Engineer: The target is a bacterial DUF4926 domain-containing protein, possibly just one domain of it.

Target: MAAYRELDTVVLRHDIPAAGLKVGDLGAVVHVYAPEAVEVEFVTASGRTQALLTLPVGDVRPVRDNDLLAVRSTAPVQGAA

Starting antibody Fv: VH: EVQLLESGGDLIQPGGSLRLSCAASGVTISSNNMSWVRQAPGKGLEWVSIIYAGGSTAYADSVKGRFTISRDNSKNTLYLQMHSLRAEDTAVYYCARIDKDGGMDVWGKGTTVTVSS VL: DIVMTQSPSFLSASVGDRVTITCRASQGIYNFLAWYQQKPGKAPKLLIQAASSLQSGVPSRFSGSGSGTEFTLTISSLQPEDFATYYCQQNYNAQRTFGQGTKVEIK

Predicted complex (target, then binder):
């Protein structure tokens, strides 16, 4: 079982269409709801928050040494802060 | 014992600015997720803003660009800076601590903001 | 935004009655839901979080259930001190939306 800490980078394990997210998207842990959930911020390359969600820990995984980053474009986010 | 106390509510004209404060005791503001929630007279609760312990922030669409949540760790105080105030911002404003399980488990007594010409 | 819809908006009941309040989310929120009680002139009080976890000091007559999109708050035997407005709140996303509230009046 992965133990997450704030600021850890995580990889999404399934699509979240309502938030415009897909499996493989990277996020940063902003809070840990012990023991079973994390709140994760997904940010575009320009620094705009795409989504900020509470997810069960099973919905994410840690980054791995052999993960290669790729760019995926999303639809523009309306009213982003 | 954890206590939160809001202050700074006032009567102000539309377009004005106001800063609300939330003084904390028994808890360290910078180590907790903190939120502002408001309640218009006779209406329900409306979430306004959150600041996470790590510094990330989020805002309700109705206040984005006009309100800024912040904190001063040396004073153990949470702030809500409000600009371009509108009549619909009239409410009692509460600060709240978000506990480790996501609930708002400590609330202040509220401070009243009235926006009226 | 996730819309939280409570039902009913008003409810009148006698002391000793079993009261059920429902909350529906416009999308799945797992069990990331909290219930609050607010008495007139007071700040809200957290009753339940994670849909079913009762807060310390909250009477055992309060209980919560549900997951996904449908949630309930139950008061098994209504007491005079339970007249209040009850709110659900999702904490699945940062917007942390509240329901519109359910006012419970004691006959």

How does the design sit?

Analyst: Every structure and every effect on binding here comes from computation, not measurement. Numbering is sequential along each chain, with HC for heavy and LC for light.

LC residues 91, 92 and 94 in CDR-L3 use their backbones to hydrogen-bond to the target strand at Leu52 and Thr54. In CDR-L1, LC Phe32 rests on target Ala37 and Thr54, while LC Tyr30 covers Pro56 and hydrogen-bonds to Asp59. LC Arg96 forms a salt bridge with target Glu39 and a hydrogen bond with Tyr33. HC Tyr52 lies across target Val30, Glu39 and Leu52, also bonding to Glu39. HC Asn33 and HC Ser56 hydrogen-bond to target His31 and Glu41, respectively.

Engineer: What does HC Y52S + LC Y92P do?

Analyst: It is predicted to weaken binding, and the mutant has no reliable placement on the target. Serine lacks the ring and reach of HC Tyr52. Proline removes both the ring that LC Tyr92 lays on target Leu53 and Thr54 and a backbone NH available for strand pairing. Either could be responsible.

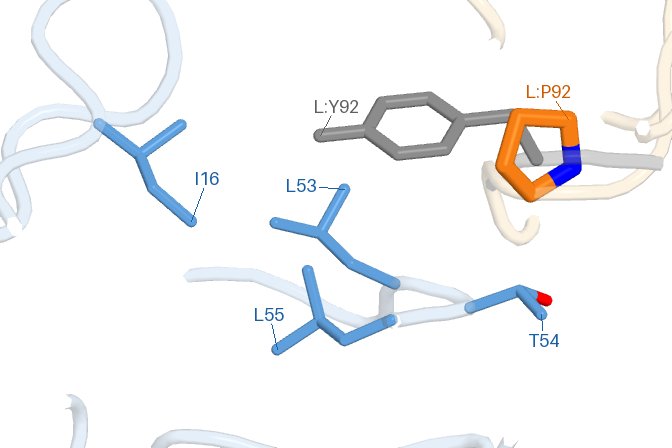
LC Y92P, overlaid on the earlier design's pose near target Leu53 and Thr54, with the old side chain gray, the new one orange and target residues blue. Only one of the repeated predictions is pictured each time, with dashes for its possible hydrogen bonds; the text goes by what most predictions agree on, which may be fewer bonds.

Engineer: And HC A53P + D101T?

Analyst: Predicted affinity rises sharply, making this the running best. In CDR-H2, HC Pro53 sits against target Glu6, which alanine only grazed. HC Thr101 in CDR-H3 remains peripheral, near target Tyr33 and Ala34. Elsewhere, HC Asn33 gains a hydrogen bond to target Tyr33, HC Lys100 pairs backbones with Ala34, and LC Phe32 reaches Leu55, though LC Tyr92 loses a hydrogen bond to Thr54. Proline may steady its loop, and shedding a negative charge may suit this acidic target, but their contributions can't be separated.

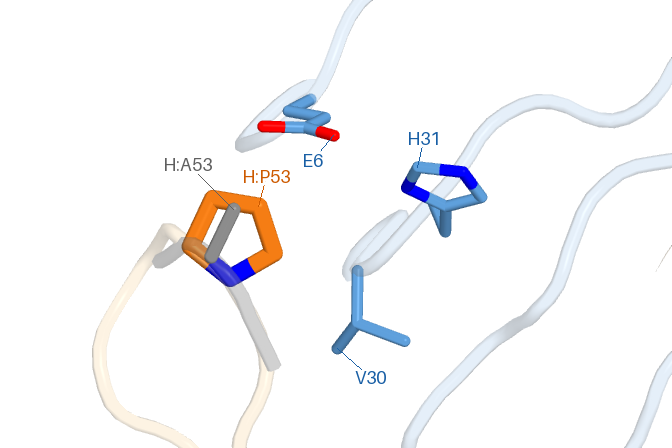
HC A53P beside target Glu6, Val30 and His31.

Engineer: What about HC S56N + LC Y92S?

Analyst: This is a poorer predicted binder than the running best. HC Asn56 keeps the hydrogen bond to target Glu41. LC Ser92 keeps the backbone pairing with Thr54 but no longer covers Leu53, and that lost hydrophobic contact is the likelier cost.

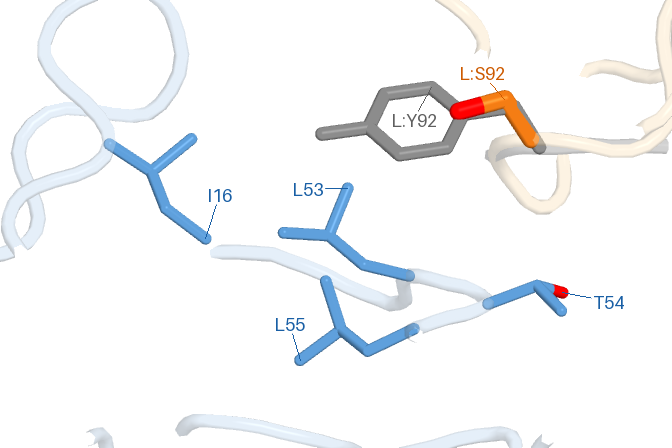
LC Y92S beside target Leu53 and Thr54.

Engineer: How does LC Q27R + Y92F compare?

Analyst: It is predicted to bind worse. LC Arg27 in CDR-L1 leans on target Ala18, which glutamine hardly reached. LC Phe92 retains the backbone pairing and the Leu53 contact, and also meets Thr54. These contacts don't explain the decline.

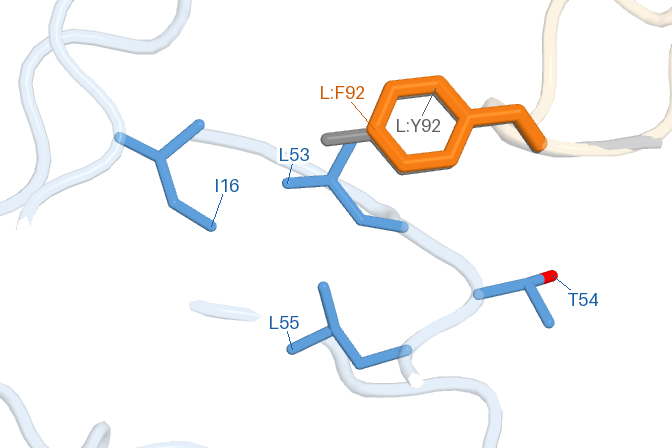
LC Y92F near target Ile16, Leu53 and Thr54.

Engineer: What happens with LC F32L + R96H?

Analyst: Predicted affinity falls steeply, and the docking becomes uncertain. In the running best, LC Phe32 spans target Ala37, Thr54, Leu55 and Pro56, and leucine offers a smaller surface. Histidine is shorter than arginine and mostly neutral, so it probably can't maintain the salt bridge to target Glu39.

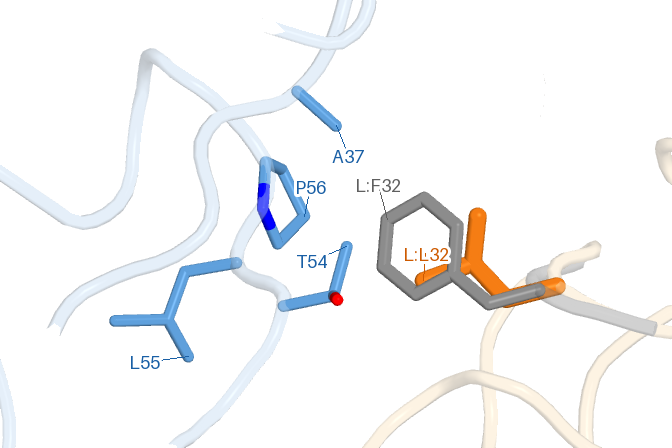
LC F32L beside target Ala37, Thr54, Leu55 and Pro56.

Engineer: And LC Y30W + F32V?

Analyst: This mutant is predicted to bind much worse. LC Trp30 spreads over target Ala37, Leu55 and Pro56 but gives up tyrosine's hydrogen bond to Asp59. LC Val32 reaches only Thr54. A larger neighbour apparently doesn't make up for what the pair loses.

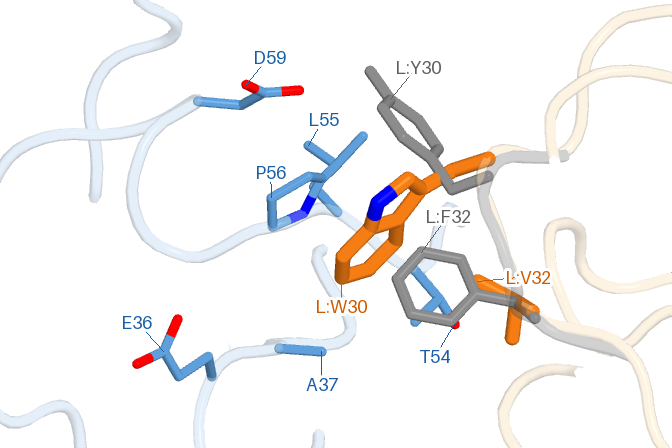
LC Y30W + F32V near target Ala37, Thr54, Pro56 and Asp59.

Engineer: What does LC F32E do by itself?

Analyst: It is predicted to weaken binding greatly, leaving no dependable pose. A carboxylate replaces the ring on the largely nonpolar patch around target Ala37, Leu55 and Pro56, where burying a charge is likely to be costly.

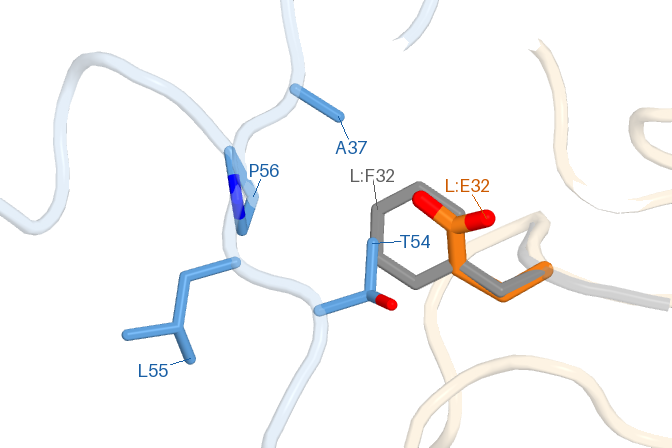
LC F32E, overlaid on the earlier design's pose near target Ala37, Thr54, Leu55 and Pro56.

Engineer: How about HC N33W + Y52M?

Analyst: It is a far poorer predicted binder, with no trustworthy docked structure. In CDR-H1, bulky tryptophan probably can't reproduce the hydrogen bonds from HC Asn33 to target His31 and Tyr33. Methionine lacks the ring of HC Tyr52 and its hydroxyl for target Glu39. The blame could lie with either or both.

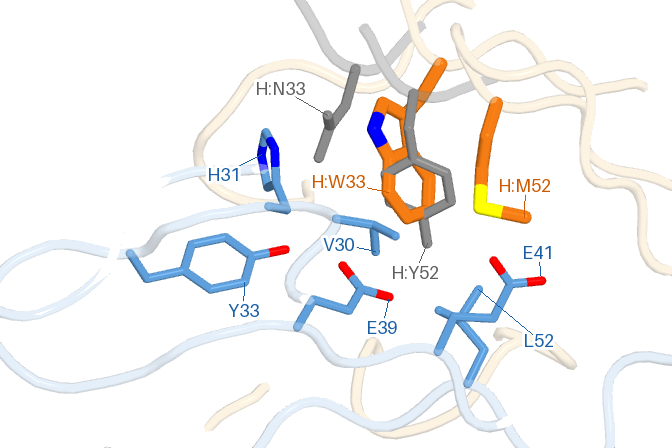
HC N33W + Y52M near target Val30, His31, Tyr33, Glu39 and Leu52.

Engineer: And HC K100Y + LC Y92W?

Analyst: Predicted affinity falls a long way. Both positions keep their backbone bonds, HC Tyr100 adds contact with target Ala34, and LC Trp92 reaches Ile16 as well as Leu53. The contacts don't account for the result, though losing a positive charge near an acidic target might contribute.

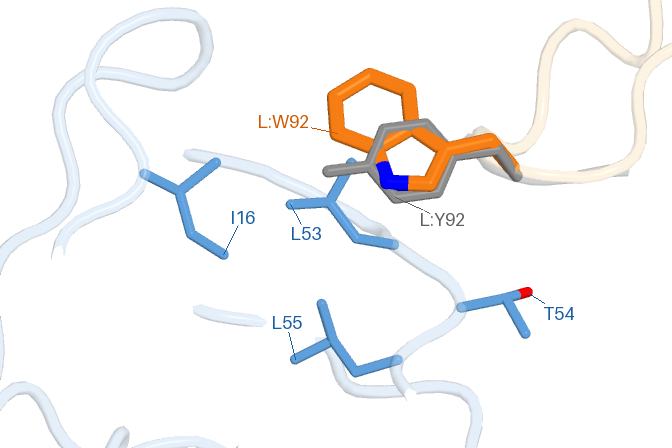
LC Y92W near target Ile16, Leu53 and Thr54.

Engineer: What comes of LC N91W?

Analyst: It is predicted to strengthen binding and becomes the running best. LC Asn91 offered a backbone hydrogen bond to target Thr54. Tryptophan preserves it and lays its ring against Tyr33 and Thr54, apparently filling space that asparagine left unused. As the only replacement, it gets the credit.

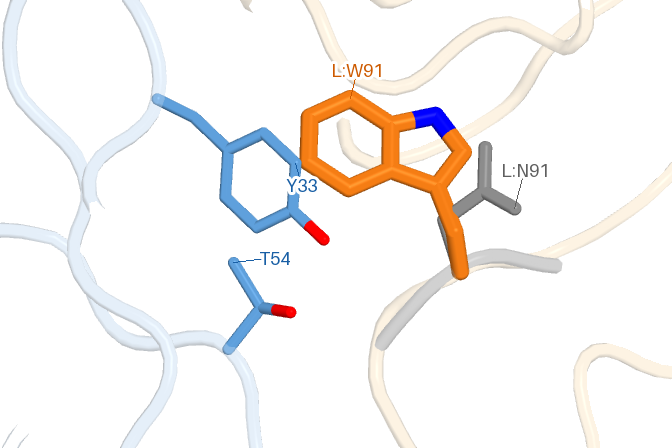
LC N91W beside target Tyr33 and Thr54.

Engineer: What about LC Y30P + Y92G?

Analyst: The mutant is predicted to bind far worse. LC Pro30 scarcely reaches target Pro56 and loses the bond to Asp59. LC Gly92 still pairs with Thr54 but leaves Leu53 uncovered. Backbone pairing seems unable to offset the removal of these rings.

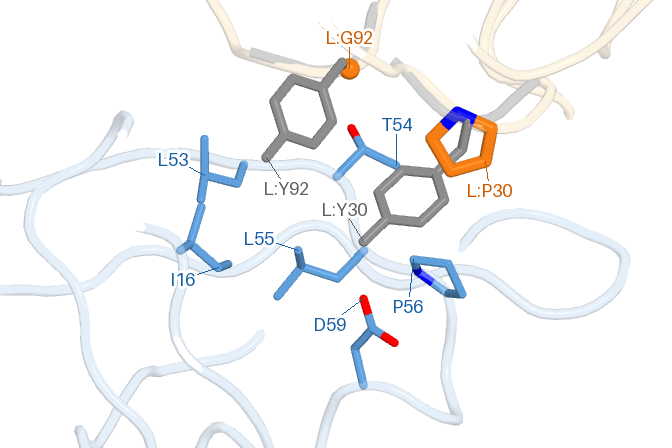
LC Y92G + Y30P near target Leu53, Thr54, Pro56 and Asp59.

Engineer: And HC K100R + LC Y30F?

Analyst: Predicted affinity is essentially unchanged, so the running best stays. HC Arg100 keeps the pairing with target Ala34 and adds a hydrogen bond to the backbone of Val32. LC Phe30 still covers Pro56 but has no hydroxyl for Asp59. The gain and loss may cancel, or both may be minor.

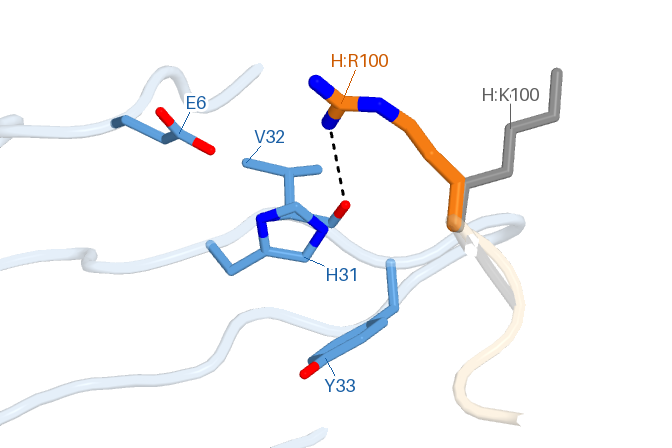
HC K100R near target Glu6, His31, Val32 and Tyr33.

Engineer: How does HC D99N + LC N93D fare?

Analyst: It is a better predicted binder and takes over as the running best. HC Asn99 only brushes target Tyr33, as aspartate did. LC Asp93 now rests on Leu53, which asparagine hardly met. HC Pro53 also gains contact with target His31, and HC Thr101 with Ala34. Moving a negative charge from CDR-H3 to CDR-L3 may let the loops settle closer, but neither replacement is tested alone.

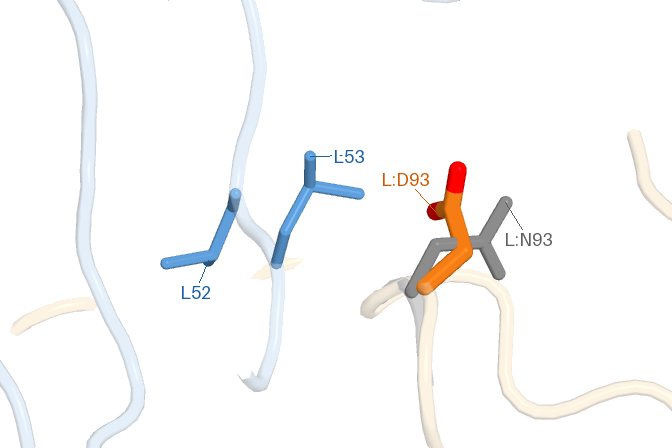
LC N93D beside target Leu52 and Leu53.

Engineer: What does LC Y30F + F32V do?

Analyst: Predicted affinity falls heavily. LC Phe30 touches target Leu55 and Pro56 but loses Asp59, and LC Val32 keeps only Thr54. LC Tyr92 picks up Leu55, while the contacts just gained by HC Pro53, HC Thr101 and LC Asp93 disappear. Since Y30F appeared in a neutral pair, valine is the stronger suspect.

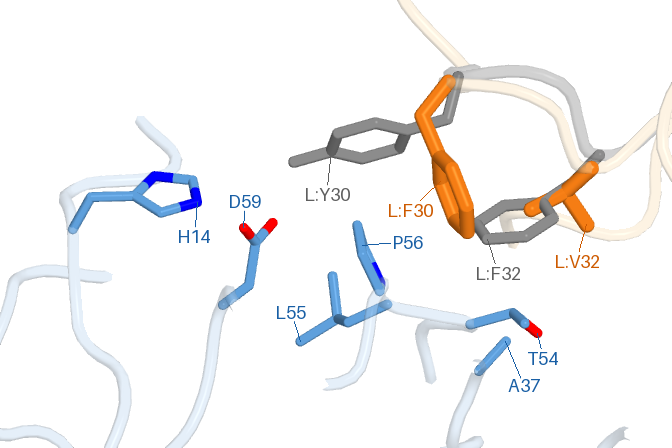
LC Y30F + F32V near target Ala37, Thr54, Leu55, Pro56 and Asp59.

Engineer: And LC F32I?

Analyst: It is predicted to bind worse. Isoleucine holds on to target Thr54 but loses Ala37, Leu55 and Pro56. This suggests that hydrophobicity alone isn't enough, and that the patch suits a broad, flat ring.

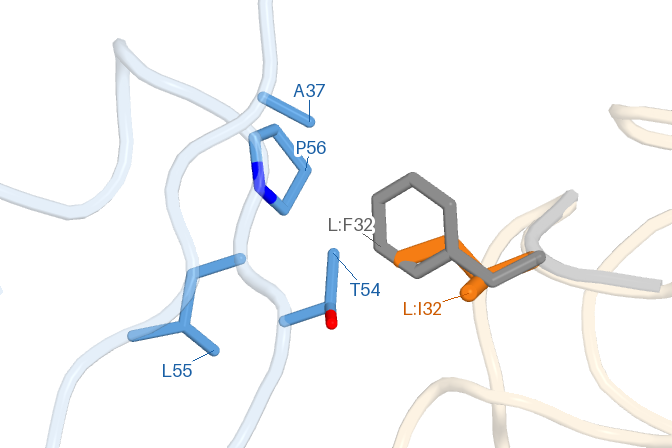
LC F32I beside target Ala37, Thr54, Leu55 and Pro56.

Engineer: Which design comes out best overall?

Analyst: The one carrying HC A53P + D99N + D101T and LC N91W + N93D. It is predicted to bind far better than the start, with a confidently modelled interface.

Its sequence: VH: EVQLLESGGDLIQPGGSLRLSCAASGVTISSNNMSWVRQAPGKGLEWVSIIYPGGSTAYADSVKGRFTISRDNSKNTLYLQMHSLRAEDTAVYYCARINKTGGMDVWGKGTTVTVSS VL: DIVMTQSPSFLSASVGDRVTITCRASQGIYNFLAWYQQKPGKAPKLLIQAASSLQSGVPSRFSGSGSGTEFTLTISSLQPEDFATYYCQQWYDAQRTFGQGTKVEIK

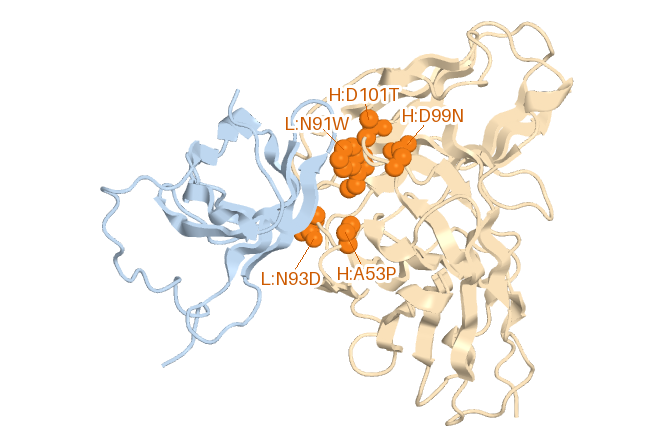
The whole final complex, with the target pale blue, the binder pale orange and side chains that differ from the start as orange spheres.

Engineer: So what does this target want from a binder?

Analyst: The predictions favor CDR-L3 backbone pairing with target Leu52 and Thr54, surrounded by aromatic rings. The clearest cases are LC Phe32 over the Ala37, Leu55 and Pro56 patch, and LC Trp91 against Tyr33 and Thr54. Evidence from paired replacements also supports a ring at LC 30 over Pro56, and tyrosine at LC 92 over Leu53.

On the polar side, they favor keeping LC Arg96 and HC Tyr52 on target Glu39, and a compact hydrogen-bonding HC Asn33 at His31 and Tyr33. HC 100 pairs with Ala34 through its backbone and appears to accept lysine or arginine. HC Pro53 with Thr101, and HC Asn99 with LC Asp93, are favored as pairs.

They argue against a charge or an aliphatic side chain at LC 32, and against stripping the rings from LC 30, LC 92 or HC 52. Extra bulk is no general remedy, since several mutants gain contacts yet are predicted to bind worse.